A tyrosine in a loop near the C-terminus of Drosophilinae acylphosphatase marks this site, amid several arginines. The binder is an antibody Fv, numbered sequentially along each chain.

Target: MMQPAEQIFSCGFELFGRVQGVCLRKQTRDLATMNQVRGWVMNTDEGTVKGQLEGTLPKVNVLKFWLLNIGSPRSIIERAEFTPTKEITSHNFSRFSIRYHNVAATKKAI

Starting design: VH: EVQLVQSGAEVKKPGESLKISCKGSGYIFTAYLMGWVRQMPGKGLEWMGYINPDDGTTRYSEKFKVQVTISADKSISTAYLQWSSLKASDTAMYYCARYDDVDDENLPILVWGQGTLVTVSS VL: DIVMTQTPLSLSVTPGQPASISCRSSQSLLDSYQYSLLHWYLQKPGQSPQLLIYEASNRFSGVPDRFSGSGSGTDFTLKISRVEAEDVGVYYCMQSDALPLTFGQGTKVEIK

Predicted structure:
């Protein structure tokens, strides 16, 4: 019996407000892992949190709803920006991880 | 860029008090726990404790709980490690060490200060 | 306290050859979501420690790809595929699963 190919979607995000130092990245990672959503989340130098979600459409939407409306208990998400959710042909990530920007690139880029 | 800059080397006698500092820059000081790590001459690394610089709460290793005080002044982005009465056995390198978040003590230490050498001898 | 045991405690390596360091914890370091809260640091001579690998297998930003971490639960390995002169120093594993944070004894890596 042939199994249909799983549809995979990708969506980027950036969160604004009281989003750093409130366990938001860890709770995003934990929720994503629970829902089989892959990708990454990162604190930025601008005081925002950004990342990428990759998974089935219902599961990506679970993460988007939580990021927009709930967040971690001490977070205050004043604004959330999402890229258009787009279908992709194969996974780019093997799991969901917390990322850190490149220290060498930071020294050069500004 | 993220930096932790510690106060300079200290040479002290037993019984003297001491307060060393760690100034954070290039990031939101109150968004990350600040820890302290001891390295005795020729030895490994020992976690001493941390402070949550947002609310001032502290946690200590039981080994160090009554021997040092960890504090912070968030208005100047500075954490402190303090002894009321130094002993020769306090001779060591002391590092401040920034965690990855203020709300999760289980995250890795990401950024280290350059170290403050404290020498206690008569 | 979680005891972290490193082997070997000292390692002398010919330049360009691989090196492998083992770290064992006295209890599992897995969190509820199966992430291993085990991290690797390098302290080069005269310098502060620097993060190399976090959560067992993730390379920190700027760390060369010759460094890799593996393992889960209680048994972990750091590998350097080709040791270079700049890799000398003391390597530490550290667990962040429980307070107090604890480090292994360190593994001194030298070039012979």
């Amino acid at each position: 019996m042939m199994q249909p190919a799983e549809q995979i979607f990708s969506c980027g995000f950036e969160l604004f407000g009281r989003v750093q130092g409130v366990c938001l990245r860890k709770q995003t990672r934990d929720l994503a892992t629970m829902n089989q959503v892959r990708g990454w989340v990162m604190n930025t130098d601008e005081g925002t949190v950004k990342g990428q979600l990759e998974g089935t459409l219902p599961k990506v939407n679970v993460l988007k709803f939580w990021l927009l409306n709930i967040g971690s208990p001490r977070s205050i998400i004043e604004r959330a920006e999402f890229t258009p959710t787009k279908e992709i042909t194969s996974h780019n990530f093997s799991r969901f991880s917390i990322r850190y920007h490149n220290v060498a690139a930071t020294k050069k880029a500004i | 860029e993220v930096q932790l800059v510690q106060s300079g080397a200290e040479v002290k006698k037993p019984g003297e008090s001491l307060k060393i500092s760690c100034k954070g820059s290039g990031y939101i000081f109150t968004a990350y726990l600040m820890g302290w790590v001891r390295q005795m001459p020729g030895k490994g690394l020992e976690w001493m404790g941390y402070i949550n610089p947002d609310d001032g709460t502290t946690r200590y290793s039981e080994k160090f709980k009554v021997q040092v005080t960890i504090s912070a002044d968030k208005s100047i982005s500075t954490a402190y490690l303090q002894w009321s009465s130094l002993k020769a056995s306090d001779t060591a390198m002391y590092y401040c060490a920034r965690y990855d978040d203020v709300d999760d003590e289980n995250l890795p230490i990401l950024v280290w200060g350059q170290g403050t050498l404290v020498t206690v001898s008569s | 306290d979680i005891v972290m045991t490193q082997t070997p405690l000292s390692l002398s390596v010919t330049p360009g050859q691989p090196a492998s360091i083992s770290c064992r914890s006295s209890q599992s370091l897995l969190d509820s979501y199966q992430y291993s809260l085990l991290h690797w640091y390098l302290q080069k001579p005269g310098q502060s420690p620097q993060l190399l690998i976090y959560e067992a297998s993730n390379r920190f930003s700027g760390v060369p790809d010759r460094f890799s971490g593996s393992g889960s639960g209680t048994d972990f390995t750091l590998k350097i595929s080709r040791v270079e002169a700049e890799d000398v120093g003391v390597y530490y594993c550290m667990q962040s699963d429980a307070l107090p944070l604890t480090f292994g004894q360190g593994t001194k890596v030298e070039i012979k």

All structures and binding outcomes here are computed rather than measured. Each round makes one or more swaps in the reference, the best design so far.

Light p.Tyr35Leu is evaluated for its effect on binding, and the predicted call is unfavorable. The tyrosine, in CDR-L1, lies against target Arg29 and Arg95 and hydrogen-bonds to Thr33 and the Phe96 backbone. Leucine yields no reliable pose, perhaps because this spot needs a polar group.

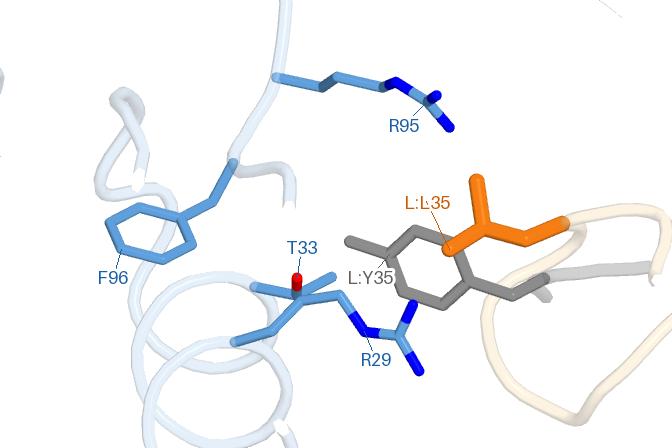
Light p.Tyr35Leu, with the old side chain gray, the new one orange, and target Arg29, Thr33, Arg95 and Phe96 blue. Each close-up shows one of several predicted models, with close polar atoms joined by dashes; only those that persist from model to model count as bonds in the text.

If we introduce heavy p.Leu107Val, we can expect tighter binding. Leucine at this CDR-H3 position makes no lasting contact, whereas valine rests on target Tyr100. The shorter branch seems to fit better, although heavy Asp100 loses its hydrogen bond to that tyrosine. This variant becomes the reference.

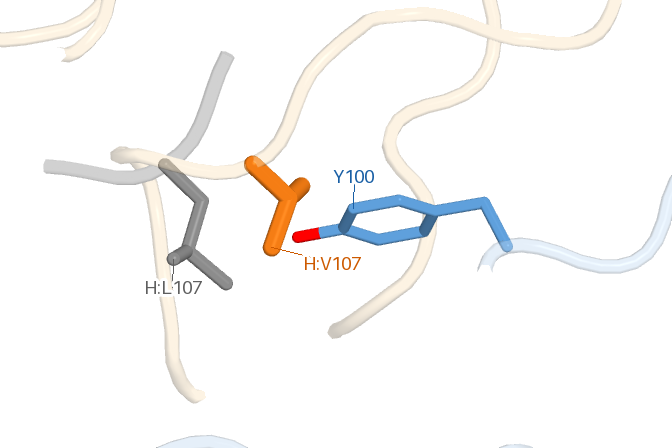
Heavy p.Leu107Val beside target Tyr100.

In the event of heavy p.Val107Phe + light p.Tyr33Asp, predicted affinity decreases. Phenylalanine meets target Arg25 and Ile98 instead of Tyr100, and aspartate gives up the tyrosine's packing against target Asp30, Thr33 and Met34. The binder shifts, and heavy Asp54 loses its salt bridge to target Arg74. Either swap could be responsible.

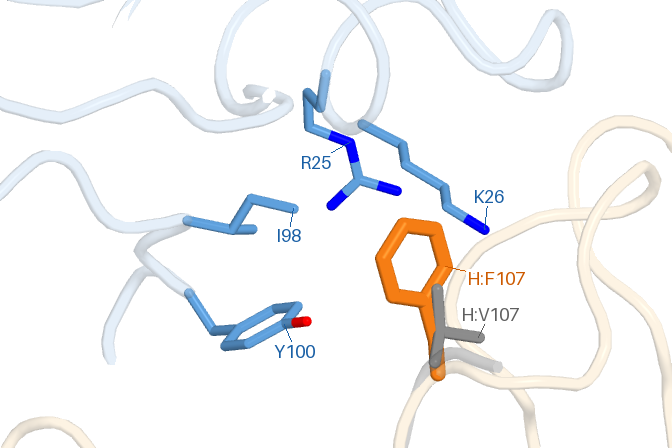
Heavy p.Val107Phe with target Arg25, Lys26, Ile98 and Tyr100.

For heavy p.Ala31Arg + heavy p.Pro108Ala + light p.Phe60Met, the computed call is unfavorable. Arginine bonds to the target Gln20 backbone but brings positive charge close to target Arg18. Alanine loses the proline's contact with target Tyr100, while methionine keeps only Tyr100 of the phenylalanine's target partners, dropping His101, Asn102 and Ala105. Repulsion and thinner packing may both contribute.

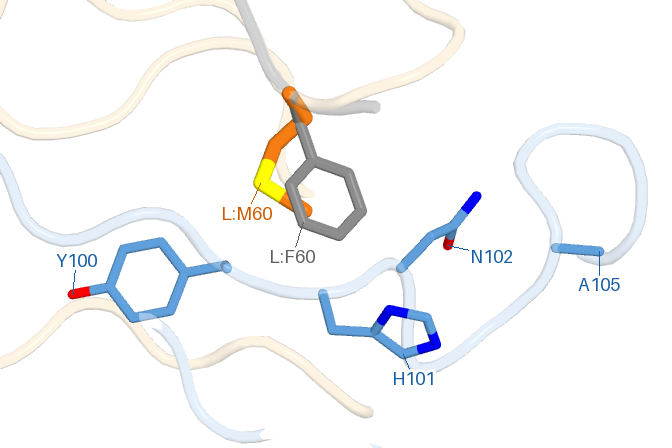
Light p.Phe60Met with target Tyr100, His101, Asn102 and Ala105.

If we introduce heavy p.Asp100Pro + heavy p.Val107Leu + light p.Tyr33Asp, we can expect much looser binding. The swaps remove a salt bridge to target Arg25, the valine against target Tyr100, and a ring lying on the target helix. No dependable pose emerges, and the losses cannot be separated.

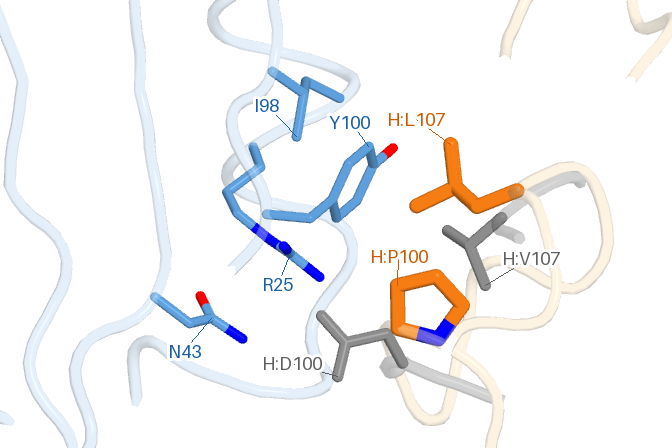
Heavy p.Asp100Pro + heavy p.Val107Leu with target Arg25, Asn43, Ile98 and Tyr100.

In the event of light p.Tyr54Lys, modelled affinity falls sharply. This framework tyrosine sits against target Tyr100 and hydrogen-bonds to the target Ile98 backbone. The lysine variant cannot be placed with confidence, plausibly because it trades that ring for a positive charge facing an already basic site.

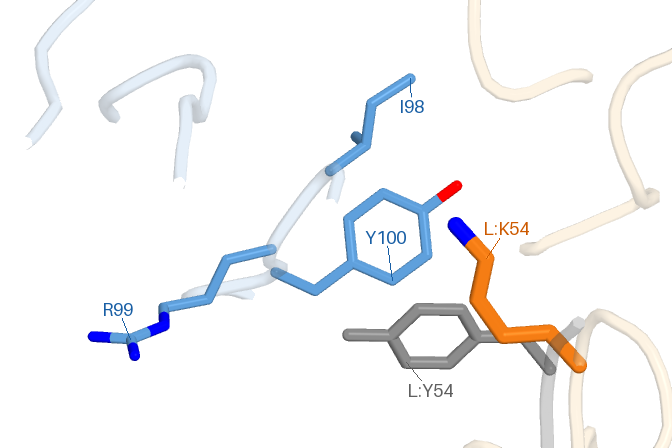
Light p.Tyr54Lys with target Ile98, Arg99 and Tyr100.

Heavy p.Asp103Pro + light p.Tyr33Phe + light p.Glu55Asp is evaluated, and the predicted call is strongly unfavorable. In the reference, heavy Asp103 pairs with target Arg74 and light Glu55 with target Arg29. The swaps remove the first acid, shorten the second and strip a hydroxyl from light Tyr33. Without a trustworthy pose, it is unclear which matters most.

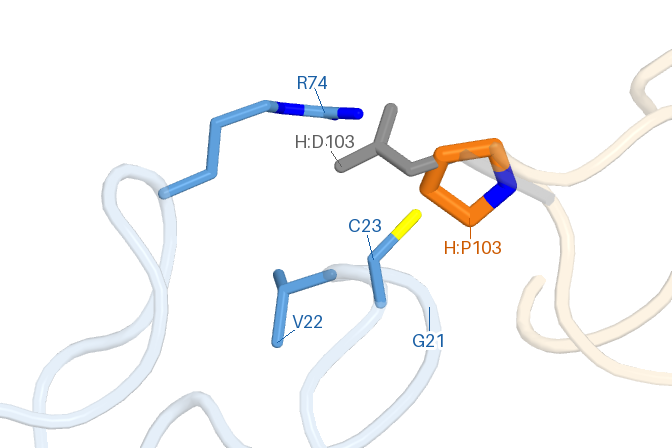
Heavy p.Asp103Pro with target Gly21, Val22, Cys23 and Arg74.

If we introduce heavy p.Ala31Tyr + heavy p.Val102Gln + light p.Tyr35Asp, the prediction is tighter binding. The new tyrosine settles on target Gly21, which alanine only grazes, and glutamine exchanges the valine's Gly21 contact for a hydrogen bond to target Arg74. Aspartate forms salt bridges with target Arg29 and Arg95, where the old ring offered packing. Charge pairing may help, but the pose also shifts and no swap is isolated. All three enter the reference.

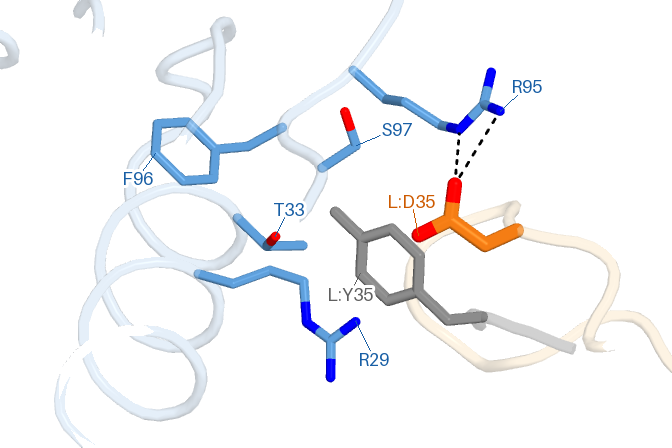
Light p.Tyr35Asp with target Arg29, Thr33, Arg95, Phe96 and Ser97.

In the event of heavy p.Asp100Pro + heavy p.Gln102Ala, affinity is expected to decrease. Proline keeps the backbone hydrogen bond to target Arg25 and the contact with target Tyr100, but cannot supply the salt bridge. Alanine loses the glutamine's bond to target Arg74, so a reduced hold on both arginines may explain the result.

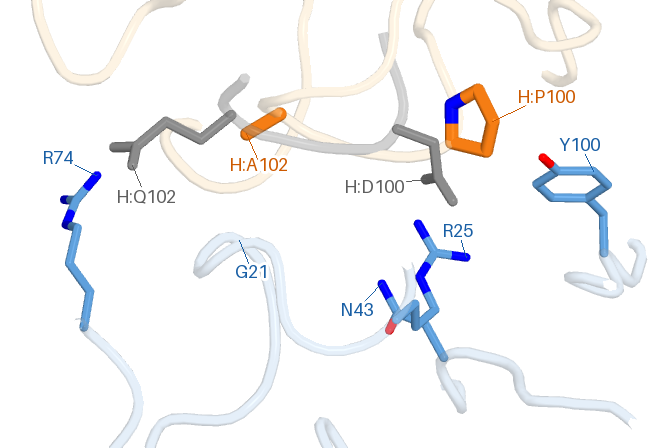
Heavy p.Asp100Pro + heavy p.Gln102Ala with target Gly21, Arg25, Arg74 and Tyr100.

For heavy p.Leu110Met + light p.Tyr33Leu, the computed call is favorable. Methionine lies against target Tyr100 like its predecessor. The new leucine stays on target Asp30 and Thr33, without the tyrosine's Asp30 hydrogen bond or Arg29 contact. These local changes do not explain the gain, though new backbone bonds from heavy Gln102 and Asp103 to target Gly21 might. Both swaps are carried forward.

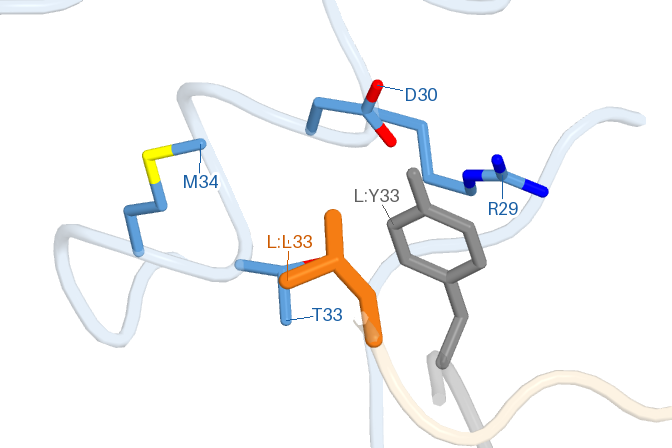
Light p.Tyr33Leu with target Arg29, Asp30, Thr33 and Met34.

If we introduce heavy p.Gln102Ala + heavy p.Val107Gly + heavy p.Met110Leu, we can expect much looser binding. Alanine loses the bonds to target Gly21 and Arg74, and glycine scarcely reaches target Tyr100, although leucine maintains the methionine's contact there. Trimming two CDR-H3 side chains may leave the loop poorly supported, with glycine adding flexibility.

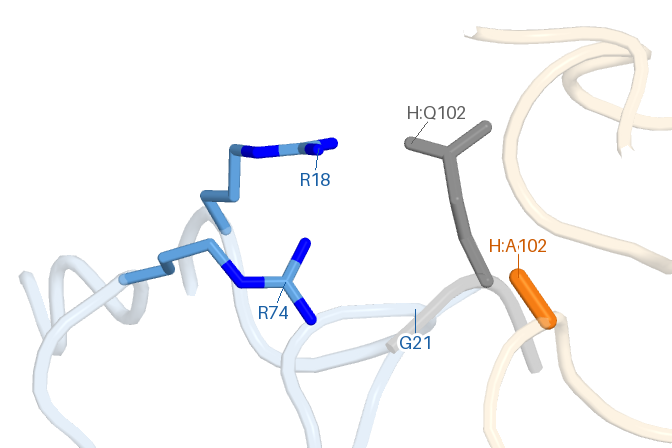
Heavy p.Gln102Ala with target Arg18, Gly21 and Arg74.

In the event of heavy p.Tyr31Phe + heavy p.Asp103Tyr, predicted affinity drops. Phenylalanine leaves target Arg18 and only brushes Gln20 and Gly21. The new tyrosine hydrogen-bonds to target Arg74, but lacks the aspartate's salt bridge and its contacts along target Gly21 to Cys23. A compact acid probably suits this loop better.

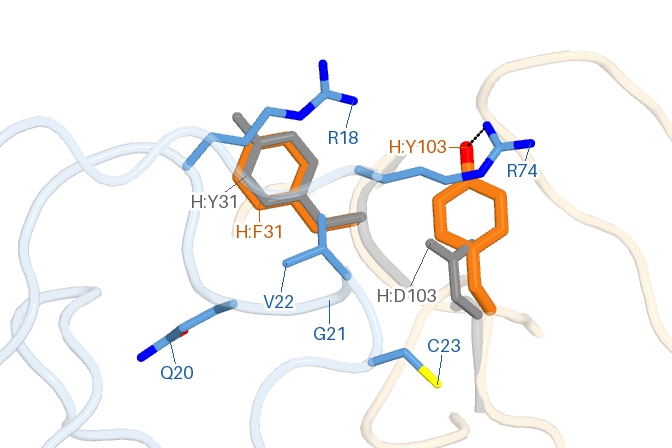
Heavy p.Asp103Tyr + heavy p.Tyr31Phe with target Arg18, Gln20 to Cys23, and Arg74.

Heavy p.Gln102Leu is evaluated, and the predicted call is neutral. Leucine replaces hydrogen bonds to target Gly21 and Arg74 with packing against Gly21, while heavy Asp103 gains packing against target Arg74. The glutamine's bonds therefore seem replaceable. The reference keeps glutamine.

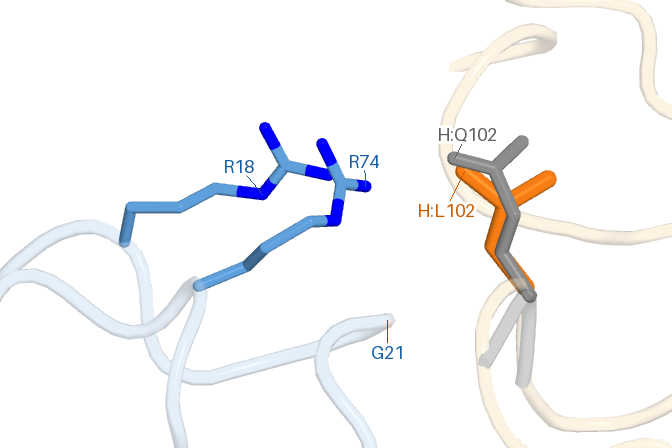
Heavy p.Gln102Leu with target Arg18, Gly21 and Arg74.

If we introduce heavy p.Asp100Lys, the prediction is far looser binding. Aspartate pairs with target Arg25 and rests against target Tyr100, whereas lysine gives no credible pose. Turning attraction to Arg25 into repulsion is the likely cause.

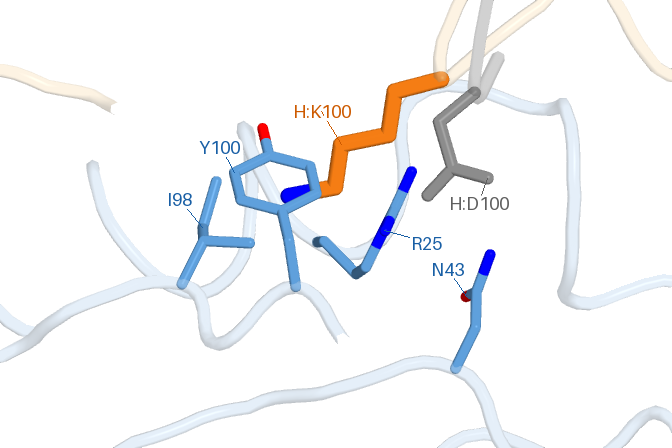
Heavy p.Asp100Lys laid onto the reference pose, with target Arg25, Asn43, Ile98 and Tyr100.

The best design overall comes from round ten and is predicted to bind far better than the start, with a confidently modelled interface. It carries heavy p.Ala31Tyr + p.Val102Gln + p.Leu107Val + p.Leu110Met and light p.Tyr33Leu + p.Tyr35Asp.

Final design: VH: EVQLVQSGAEVKKPGESLKISCKGSGYIFTYYLMGWVRQMPGKGLEWMGYINPDDGTTRYSEKFKVQVTISADKSISTAYLQWSSLKASDTAMYYCARYDDQDDENVPIMVWGQGTLVTVSS VL: DIVMTQTPLSLSVTPGQPASISCRSSQSLLDSLQDSLLHWYLQKPGQSPQLLIYEASNRFSGVPDRFSGSGSGTDFTLKISRVEAEDVGVYYCMQSDALPLTFGQGTKVEIK

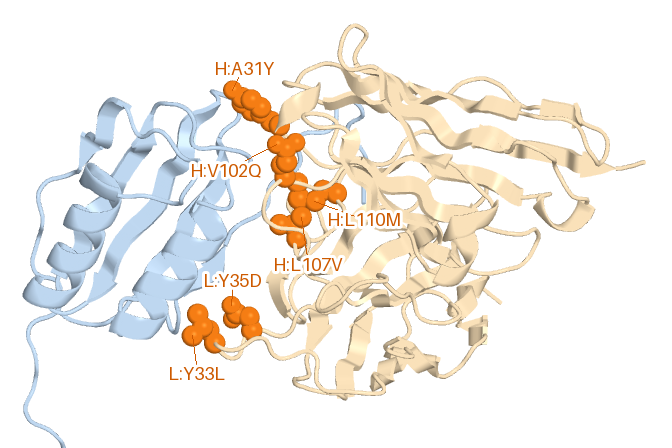
The whole final complex, with the target pale blue, the binder pale orange, and side chains that differ from the start as orange spheres.

The predictions favor acids facing the target's basic residues: heavy Asp100 and Asp101 at target Arg25, heavy Asp103 at target Arg74, heavy Asp104 at target Lys26, and light Asp31, Asp35 and Glu55 at target Arg29. They also favor enclosing target Tyr100 with aromatic light Tyr54 and Phe60 and nonpolar heavy Val107, Pro108 and Met110. Heavy position 102 accepts glutamine or leucine. Heavy Tyr31 and Met110 and light Leu33 and Asp35 have support only in combination with other swaps.

Single swaps argue against lysine at heavy 100 or light 54, and against leucine at light 35 or heavy 107. Combined swaps suggest, less firmly, avoiding proline in place of the CDR-H3 acids, arginine near target Arg18, aspartate at light 33, alanine at heavy 102, and either glycine or a bulky ring at heavy 107.